Q: The target is a metal-binding protein from Limimaricola, and the sequence shown may be only one domain of it.
Target sequence: MKTIRTLATATVFGFAALPVLAQSMTLHKDPNCGCCTAHAEYLRENGFEVEIRETYDLATVNKEAGVPLGQQGCHTAVVDGYAISGHVPADLIKRFLEEKPEGAIGLTLPGMPMGAPGMGDDPEAQLDVMLIDAEGVSHPYPAE
Starting nanobody sequence: EVQLVESGGGLVQAGGSLRLSCVASGITLRGYVNAWYRQPPGNERDWVATINTFATRYADSVKGRFTVSRDNAKNTLYLQMNSLEPEDTATYYCWDALNKIWGQGTLVTVSS

Structure prediction before any mutation:
Amino acid sequence: MKTIRTLATATVFGFAALPVLAQSMTLHKDPNCGCCTAHAEYLRENGFEVEIRETYDLATVNKEAGVPLGQQGCHTAVVDGYAISGHVPADLIKRFLEEKPEGAIGLTLPGMPMGAPGMGDDPEAQLDVMLIDAEGVSHPYPAE
Amino acid sequence: EVQLVESGGGLVQAGGSLRLSCVASGITLRGYVNAWYRQPPGNERDWVATINTFATRYADSVKGRFTVSRDNAKNTLYLQMNSLEPEDTATYYCWDALNKIWGQGTLVTVSS
């Protein structure tokens, strides 16, 4: 009878059935930030599942995530408990999530530098992405 | 005045357990990033564990043996240390990232 195969198929789906290891994140942004939305769309195109959460209190998100006041971008994504502040390139986010550097809180690309993903998308742009450690100190996190 | 005060350190034999406490006054720990660090004798201060609203994280050397937690009602950060090894001997410090303050430290000595 087909019942046994149907049950086995349903069991396989429910536990092991995520065919793509898509990394989920929550991206916190001001409702009026268009470039923040553009970065979210870019991340979706690069394999992330992005939930946008609009807030007028990004300051509290940054404090809770550990993004220092002088090192903040215009939005903050939380992924696997890490903070991704600003328009960080997807390849750097993926490498960071694979490496899980000891003591890291997350990554930041401060401000809104021109040429970043969602901000003109210039592959020649020099993007000073920083790793934030557990003391709140930033260290260069260069592209490969 | 803003203070972090660690307690619970002491001498313990290998395989034993200790729980460290870090009591905050003048600030609230709820909703911010806190960490435990340790400084082995003659060495630099090493990251041990971090807690924030979203996650807890551990150094590979302590993963599975140590647990960080917070009791918001008591404004206290904890480090539960199990299966202690001589290499865990260090002064343990708590850290508050928002206010950028260290506790005074509490000495843990693990003898074989």
Nothing here is measured in a lab: the structures are computed, and each effect is called from how a structure prediction model scores the interface. Numbering runs sequentially along each chain. Hey, A97V + L98N: good idea or bad idea for binding? Both positions are in CDR3, where A97 only grazes the target's A134 and L98 rests against the target's K63.

A: Good idea, by prediction: modelled affinity rises, and both changes carry forward. V97 now lies against the target's I105 and E135, and the N98 side chain hydrogen-bonds to the backbone of K63. Nearby, Y37 and W47 both pick up contact with A134, while the W95 side chain moves its hydrogen bond from the backbone of A134 to that of E135. A larger nonpolar group at 97 and a polar one at 98 probably suit their surroundings, but the two arrive together, so neither earns the credit alone.

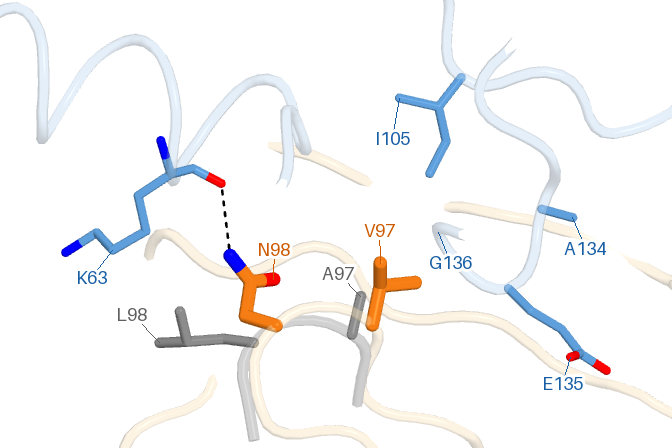
Close-up of A97V and L98N, with the old side chains in gray, the new ones in orange and the target's residues, including K63, I105 and E135, in blue. Here and below, any dashes link polar atoms that lie close in one sampled model; the text follows the consensus of the predictions, so the two can differ.

Q: Would A55V be considered an affinity-maturing change? A55 is in CDR2 and makes only light contact with the target's D80 and G81.

A: Yes, it is predicted to mature affinity, and V55 joins the best design so far. The valine sits firmly against G81. As the only change, it can take the credit, and the likely reason is size: a bigger nonpolar side chain covers more of this spot than alanine does.

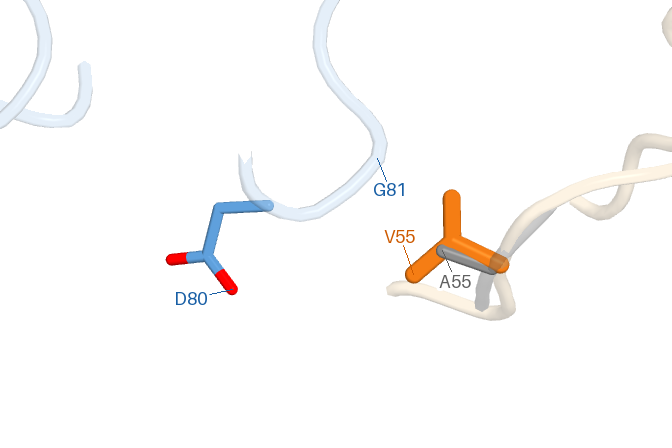
Close-up of A55V beside the target's D80 and G81.

Q: Before I put N34L + T53S + V55A + W95L on the order sheet, tell me: does it hurt predicted binding to the target? N34, in CDR1, has no steady target contact. In CDR2, T53 lies against the target's E64 and V55 against G81, so V55A would undo the previous change. W95, in CDR3, covers E135 and hydrogen-bonds to its backbone.

A: No, it is predicted to help, and all four changes carry forward. L95 still covers E135, without the hydrogen bond. S53 keeps its place on E64, A55 returns to light contact with D80 and G81, and L34 still touches nothing steadily. Elsewhere, the N52 side chain gains a hydrogen bond to the backbone of G81, V97 lets go of I105, and D60 gives up its backbone hydrogen bond to E102. That also takes D60's negative charge away from E102's, which may be part of the gain. With four changes at once, none can be singled out.

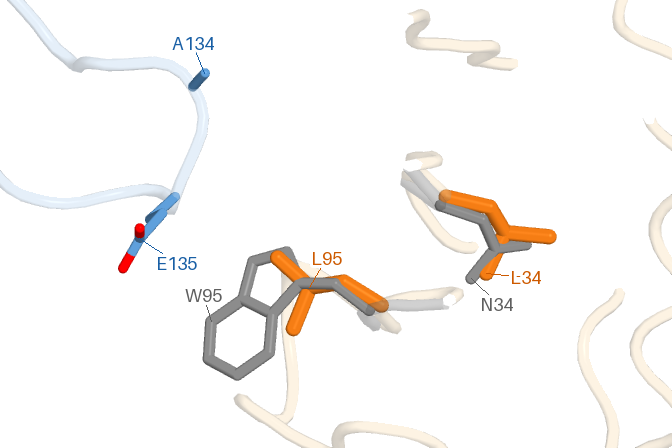
Close-up of W95L and N34L with the target's A134 and E135.

Q: Is the G31Y variant worse at binding the target than the best design so far, as far as the model can tell? G31 is in CDR1 and lightly touches the target's K63 and E64.

A: Yes, it is predicted to be worse, so G31 stays. Y31 does settle against E64, so the variant gains contact and still loses ground. The contacts don't explain that; the added bulk may carry a cost they don't show.

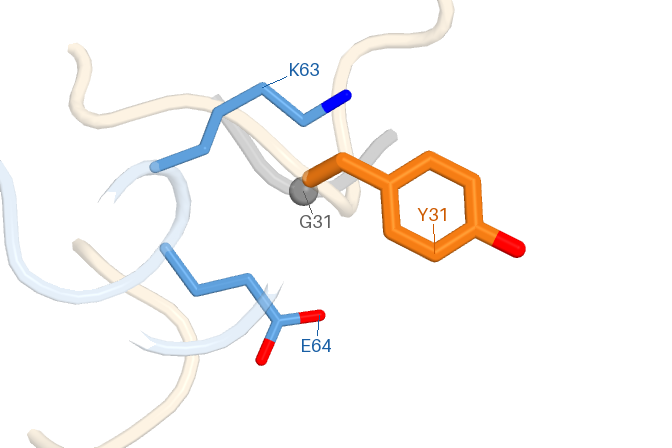
Close-up of G31Y near the target's K63 and E64.

Q: If we swap in the V97I variant, is the binder expected to hold onto the target any differently? V97 now sits against E135.

A: Not really; the predicted hold is about the same, and V97 stays. I97 spreads into light contacts with I105, A134, E135 and G136 in place of the firmer one on E135. Y37 regains A134, and the R57 side chain hydrogen-bonds to the backbone of A104. Isoleucine is only slightly larger than valine and just as nonpolar, which probably accounts for the small effect.

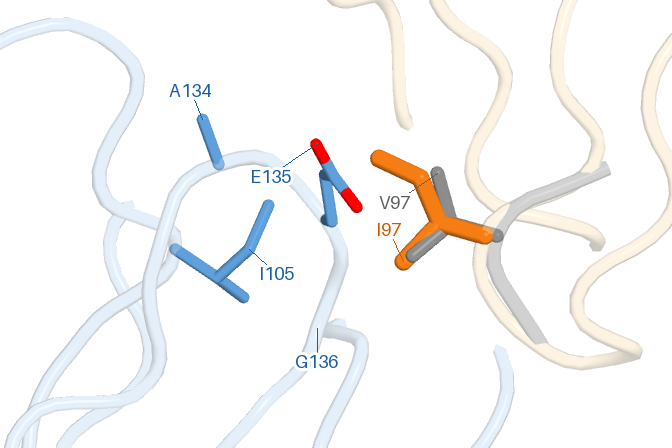
Close-up of V97I with the target's I105, A134, E135 and G136.

Q: Hey, R30Q + N52E + L95R + N98W: good idea or bad idea for binding? R30, in CDR1, brushes K63. The N52 side chain hydrogen-bonds to the backbone of G81, L95 covers E135, and the N98 side chain hydrogen-bonds to the backbone of K63.

A: Bad idea; predicted binding drops by a wide margin, and none of the four is kept. The model no longer places the binder reliably, so there are no new contacts worth reading. That leaves the cause open, and no one change can be blamed.

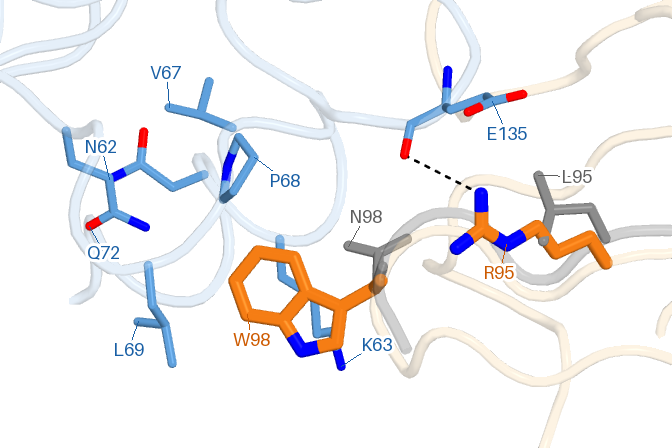
Close-up of N98W and L95R with target residues including K63, V67, P68 and E135.

Q: Would R57L be considered an affinity-maturing change? R57 is in CDR2, where its side chain hydrogen-bonds to the backbone of D80 and lies against Y82.

A: No, predicted affinity stays about flat, and R57 is retained. L57 gives up the hydrogen bond but still covers Y82, while the S53 side chain picks up a hydrogen bond to E64. Contact with Y82 seems to matter more here than arginine's charge or its hydrogen bond.

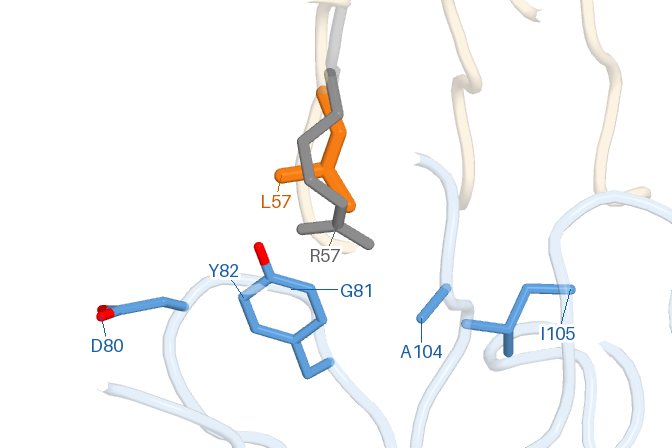
Close-up of R57L with the target's D80, Y82 and A104.

Q: Before I put R30G + G31D on the order sheet, tell me: does it hurt predicted binding to the target? R30 brushes K63, and G31 lightly touches K63 and E64.

A: Yes, predicted binding suffers, and both original residues stay. G30 reaches nothing steadily, and D31 keeps only a light touch on E64. Aspartate and E64 are both negatively charged, so repulsion is a plausible part of the loss, though the two changes aren't separated.

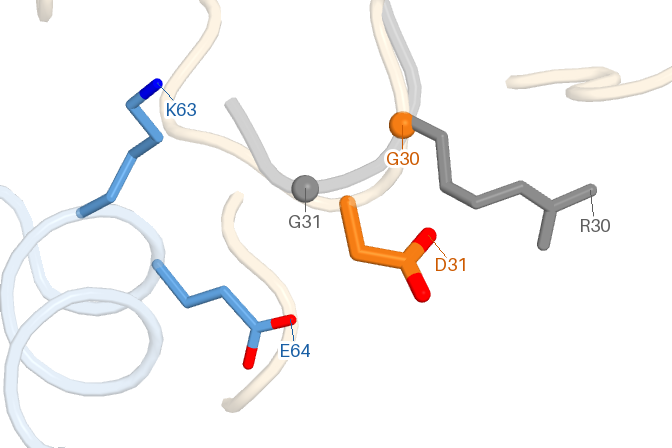
Close-up of G31D and R30G near the target's K63 and E64.

Q: Is the S53G + F54V variant worse at binding the target than the best design so far, going by the model? Both are in CDR2: S53 lies against E64, and F54 covers E64, A65 and V78.

A: Yes, it is predicted to be worse, so S53 and F54 remain. G53 merely grazes E64, and V54 leaves all three of F54's partners for G81. N52 loses its hydrogen bond to the backbone of G81, and D60 is back beside the like-charged E102, with its backbone hydrogen bond restored. Smaller side chains probably leave this patch poorly covered, but the pair can't be split.

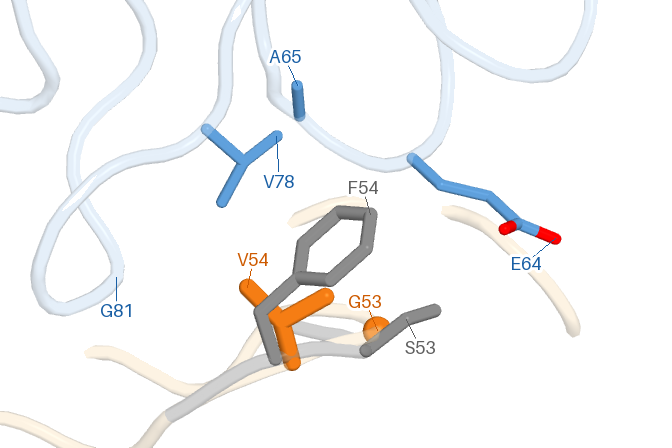
Close-up of F54V and S53G with the target's E64, A65, V78 and G81.

Q: If we swap in the G31Y + R57Y variant, is the binder expected to hold onto the target any differently? G31 has its light contacts with K63 and E64, and R57 has its hydrogen bond to the backbone of D80 and its contact with Y82.

A: Yes, it is predicted to lose hold, and neither change is kept. Y31 lies against E64 as before. Y57 looks busy, with side-chain hydrogen bonds to the backbones of D80, G81 and Y82 and contact with G81 and Y82. G31Y was also predicted worse alone, so it is the likelier drag, but R57Y has no test of its own.

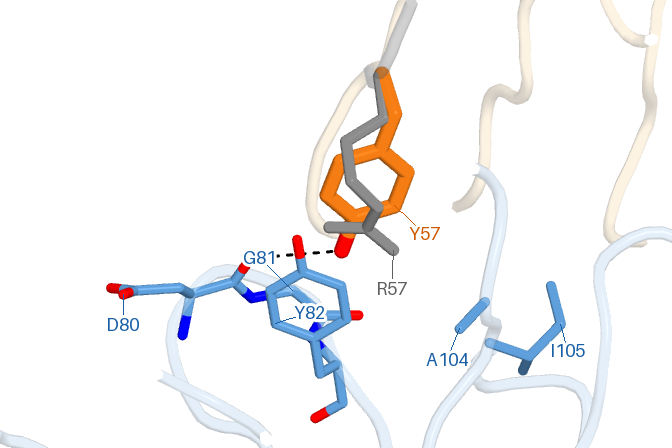
Close-up of R57Y with the target's D80, G81 and Y82.

Q: Hey, R57Q: good idea or bad idea for binding? The residue it replaces hydrogen-bonds to the backbone of D80 and covers Y82.

A: Neither, really. Predicted binding holds about steady, and R57 stays. The Q57 side chain keeps the hydrogen bond to the backbone of D80, adds one to Y82 and still covers Y82. Losing the positive charge costs little, which again suggests that covering Y82 is what counts.

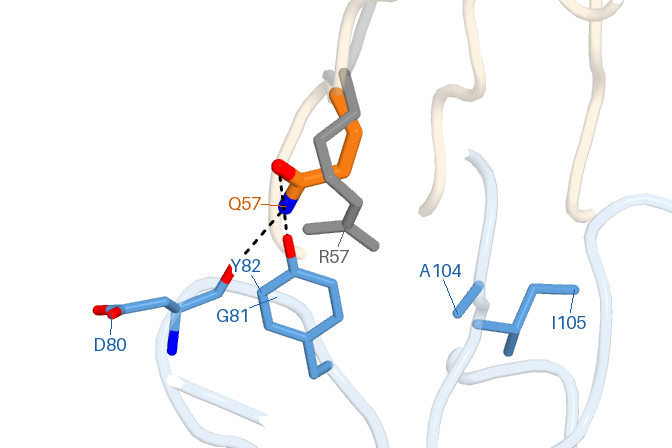
Close-up of R57Q with the target's D80, G81 and Y82.

Q: Would G31R + A55N be considered an affinity-maturing change? G31 lightly touches K63 and E64, and A55 does the same with D80 and G81.

A: No, it is predicted to erode affinity, and both changes are dropped. R31 forms a salt bridge with E64 but also lies against K63, and the N55 side chain hydrogen-bonds to the backbone of D80. R57's hydrogen bond moves from the backbone of D80 to that of A104. Crowding arginine against the like-charged K63 may offset the salt bridge, though A55N could equally be at fault.

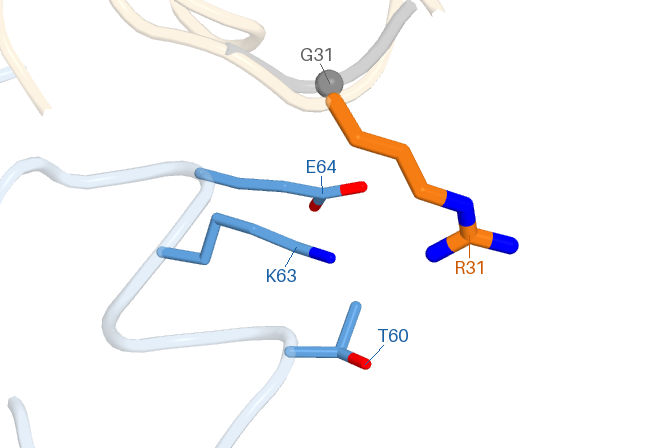
Close-up of G31R with the target's T60, K63 and E64.

Q: Before I put R57K on the order sheet, tell me: does it hurt predicted binding to the target? The starting point is the same arginine, on Y82 and the backbone of D80.

A: No, it is predicted to be essentially neutral, and R57 stays. K57 reproduces both the hydrogen bond to the backbone of D80 and the contact with Y82. Lysine is also long and positively charged, so a small effect is unsurprising.

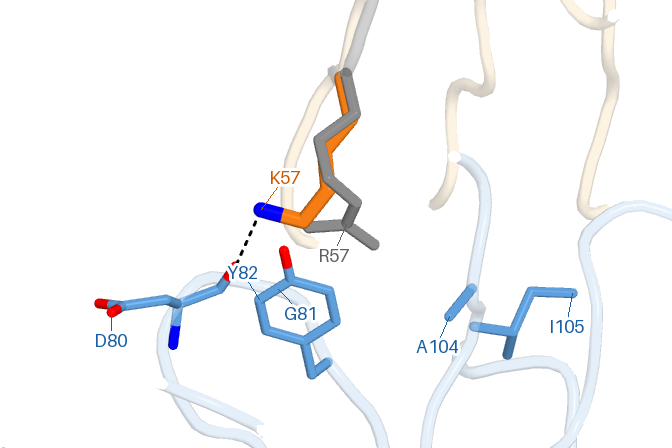
Close-up of R57K with the target's D80, Y82 and A104.

Q: Is the R57S + V97E variant worse at binding the target than the best design so far, by the model's reckoning? R57 works on D80 and Y82, and V97 sits against E135.

A: Yes, it is predicted to be far worse, and neither change is kept. The whole binder shifts on the target. S57 has no steady contact left, while E97 lies against G66, E135 and G136. Putting a negative charge beside E135 probably hurts, but the short serine may contribute too, and the pair isn't separated.

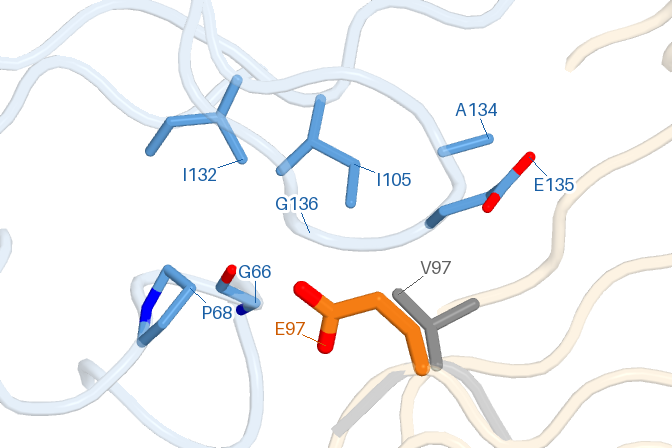
Close-up of V97E with target residues including G66, I105, E135 and G136.

Q: If we swap in the G31T + N52A + F54Y + R57L variant, is the binder expected to hold onto the target any differently? G31 lightly touches K63 and E64, the N52 side chain hydrogen-bonds to the backbone of G81, F54 covers E64, A65 and V78, and R57 holds D80 and Y82.

A: Yes, it is predicted to lose hold badly, and all four changes are dropped. The T31 side chain hydrogen-bonds to K63, Y54 keeps all of F54's contacts, and A55 now sits against G81. But A52 only grazes E64, and L57 barely reaches A104, leaving Y82. The lost polar contact at 52 and the uncovered Y82 are plausible causes, not isolated ones.

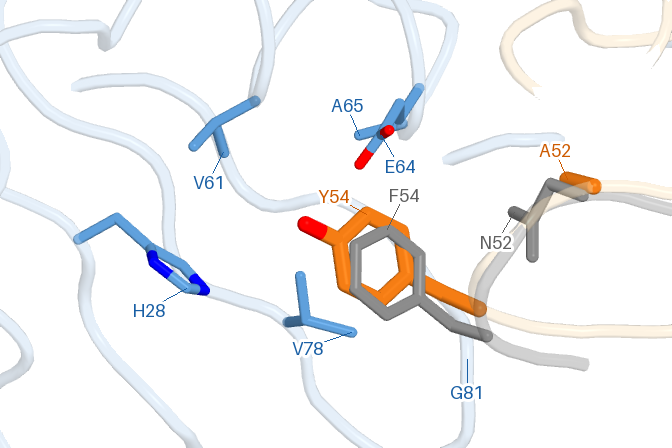
Close-up of F54Y and N52A with target residues including E64, A65, V78 and G81.

Q: Hey, G31Y + R57F + L95Y + V97Y: good idea or bad idea for binding? G31 and R57 have the contacts already described, and L95 and V97 both sit against E135.

A: Bad idea; predicted binding drops, and the best design so far is unchanged. Y97 spreads over G66, I105, A134, E135 and G136, and its side chain hydrogen-bonds to the backbone of G66. F57 covers G81 and Y82, and Y31 lies on E64. Against that, Y95 touches A134 and E135 only lightly, W102 loses E135, and D60 is close to E102 again. The large aromatic rings may be crowding their neighbors, and G31Y already looked harmful alone.

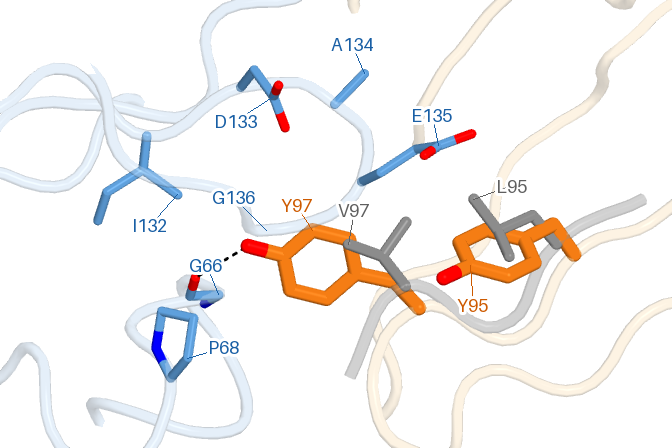
Close-up of V97Y and L95Y with target residues including G66, A134, E135 and G136.

Q: Would F54Y + L95Q + V97W + N98W be considered an affinity-maturing change? F54 covers E64, A65 and V78, L95 and V97 sit against E135, and the N98 side chain hydrogen-bonds to the backbone of K63.

A: No, it is predicted to erode affinity severely, and none of it is kept. W97 covers G66, I105, E135 and G136, and its side chain hydrogen-bonds to the backbone of A134. W98 covers N62, K63, G66, V67 and P68, and Y54 adds G81. Yet Q95 has no steady contact, S53 leaves E64, W47 leaves E102, N52 trades the backbone of G81 for that of A65, and D60 returns to E102. Two bulky tryptophans probably disturb the surrounding fit, though no single change is isolated.

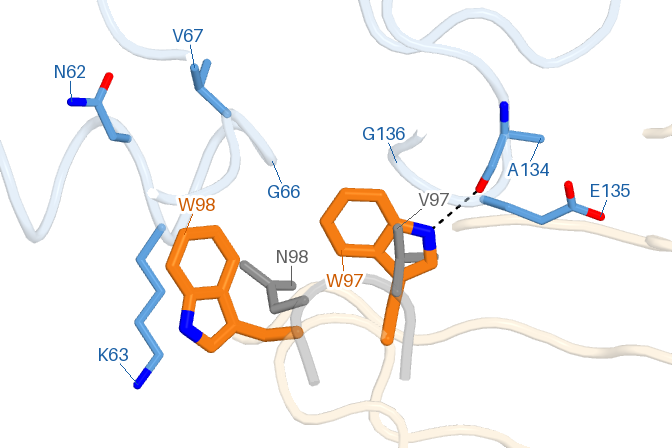
Close-up of V97W and N98W with target residues including K63, G66, E135 and G136.

Q: With every variant in, which design is best overall?

A: The one that carries N34L, T53S, W95L, A97V and L98N relative to the start, with position 55 back to alanine. It is predicted to be far better than the starting design, though whether it really binds is unknown.
Best design sequence: EVQLVESGGGLVQAGGSLRLSCVASGITLRGYVLAWYRQPPGNERDWVATINSFATRYADSVKGRFTVSRDNAKNTLYLQMNSLEPEDTATYYCLDVNNKIWGQGTLVTVSS

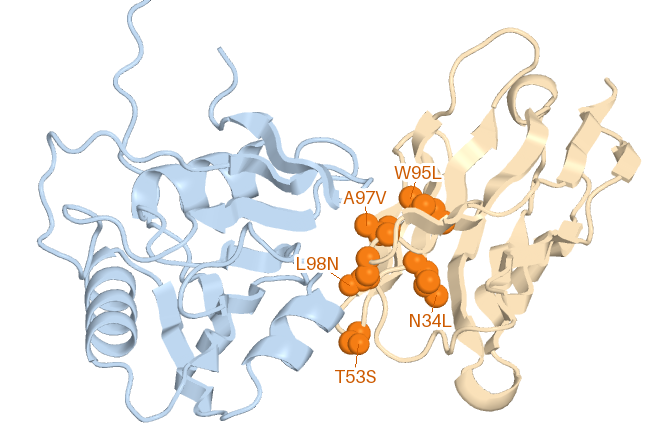
The whole final complex, with the target in pale blue, the binder in pale orange and the side chains that differ from the start as orange spheres.

Q: So what does this target want from a binder?

A: The predictions favor a snug, mostly nonpolar fit with a few well-placed polar contacts. In CDR2, keep a large aromatic at 54 over the target's E64, A65 and V78. Tyrosine keeps those contacts but appears only in losing combinations, so phenylalanine is the safer choice. Keep asparagine at 52, whose side chain reaches the backbone of G81, and a small polar residue at 53 against E64. Position 55 suits alanine or valine; valine helped alone, then gave way to alanine within a better combination. Position 57 is tolerant: arginine, lysine, glutamine and leucine rank about equally, all of them covering Y82.

In CDR3, the predictions favor a modest nonpolar side chain at 97, valine or isoleucine, and leucine at 95, both near E135. Asparagine at 98 pairs with the backbone of K63. Larger or charged replacements at these three positions appear only in losing combinations, so their individual costs remain uncertain. Y32 on K63, K100 on the backbone of E135, and the framework residues Y37, W47 and W102 complete the modelled interface, but none of them was varied.

What to avoid is clearest at 31. Tyrosine there is predicted to hurt alone, and every variant that replaces the glycine loses, even when it gains contacts. Be wary, too, of negative charge near E64, E102 or E135, and don't take a longer list of contacts as a sign of a better binder.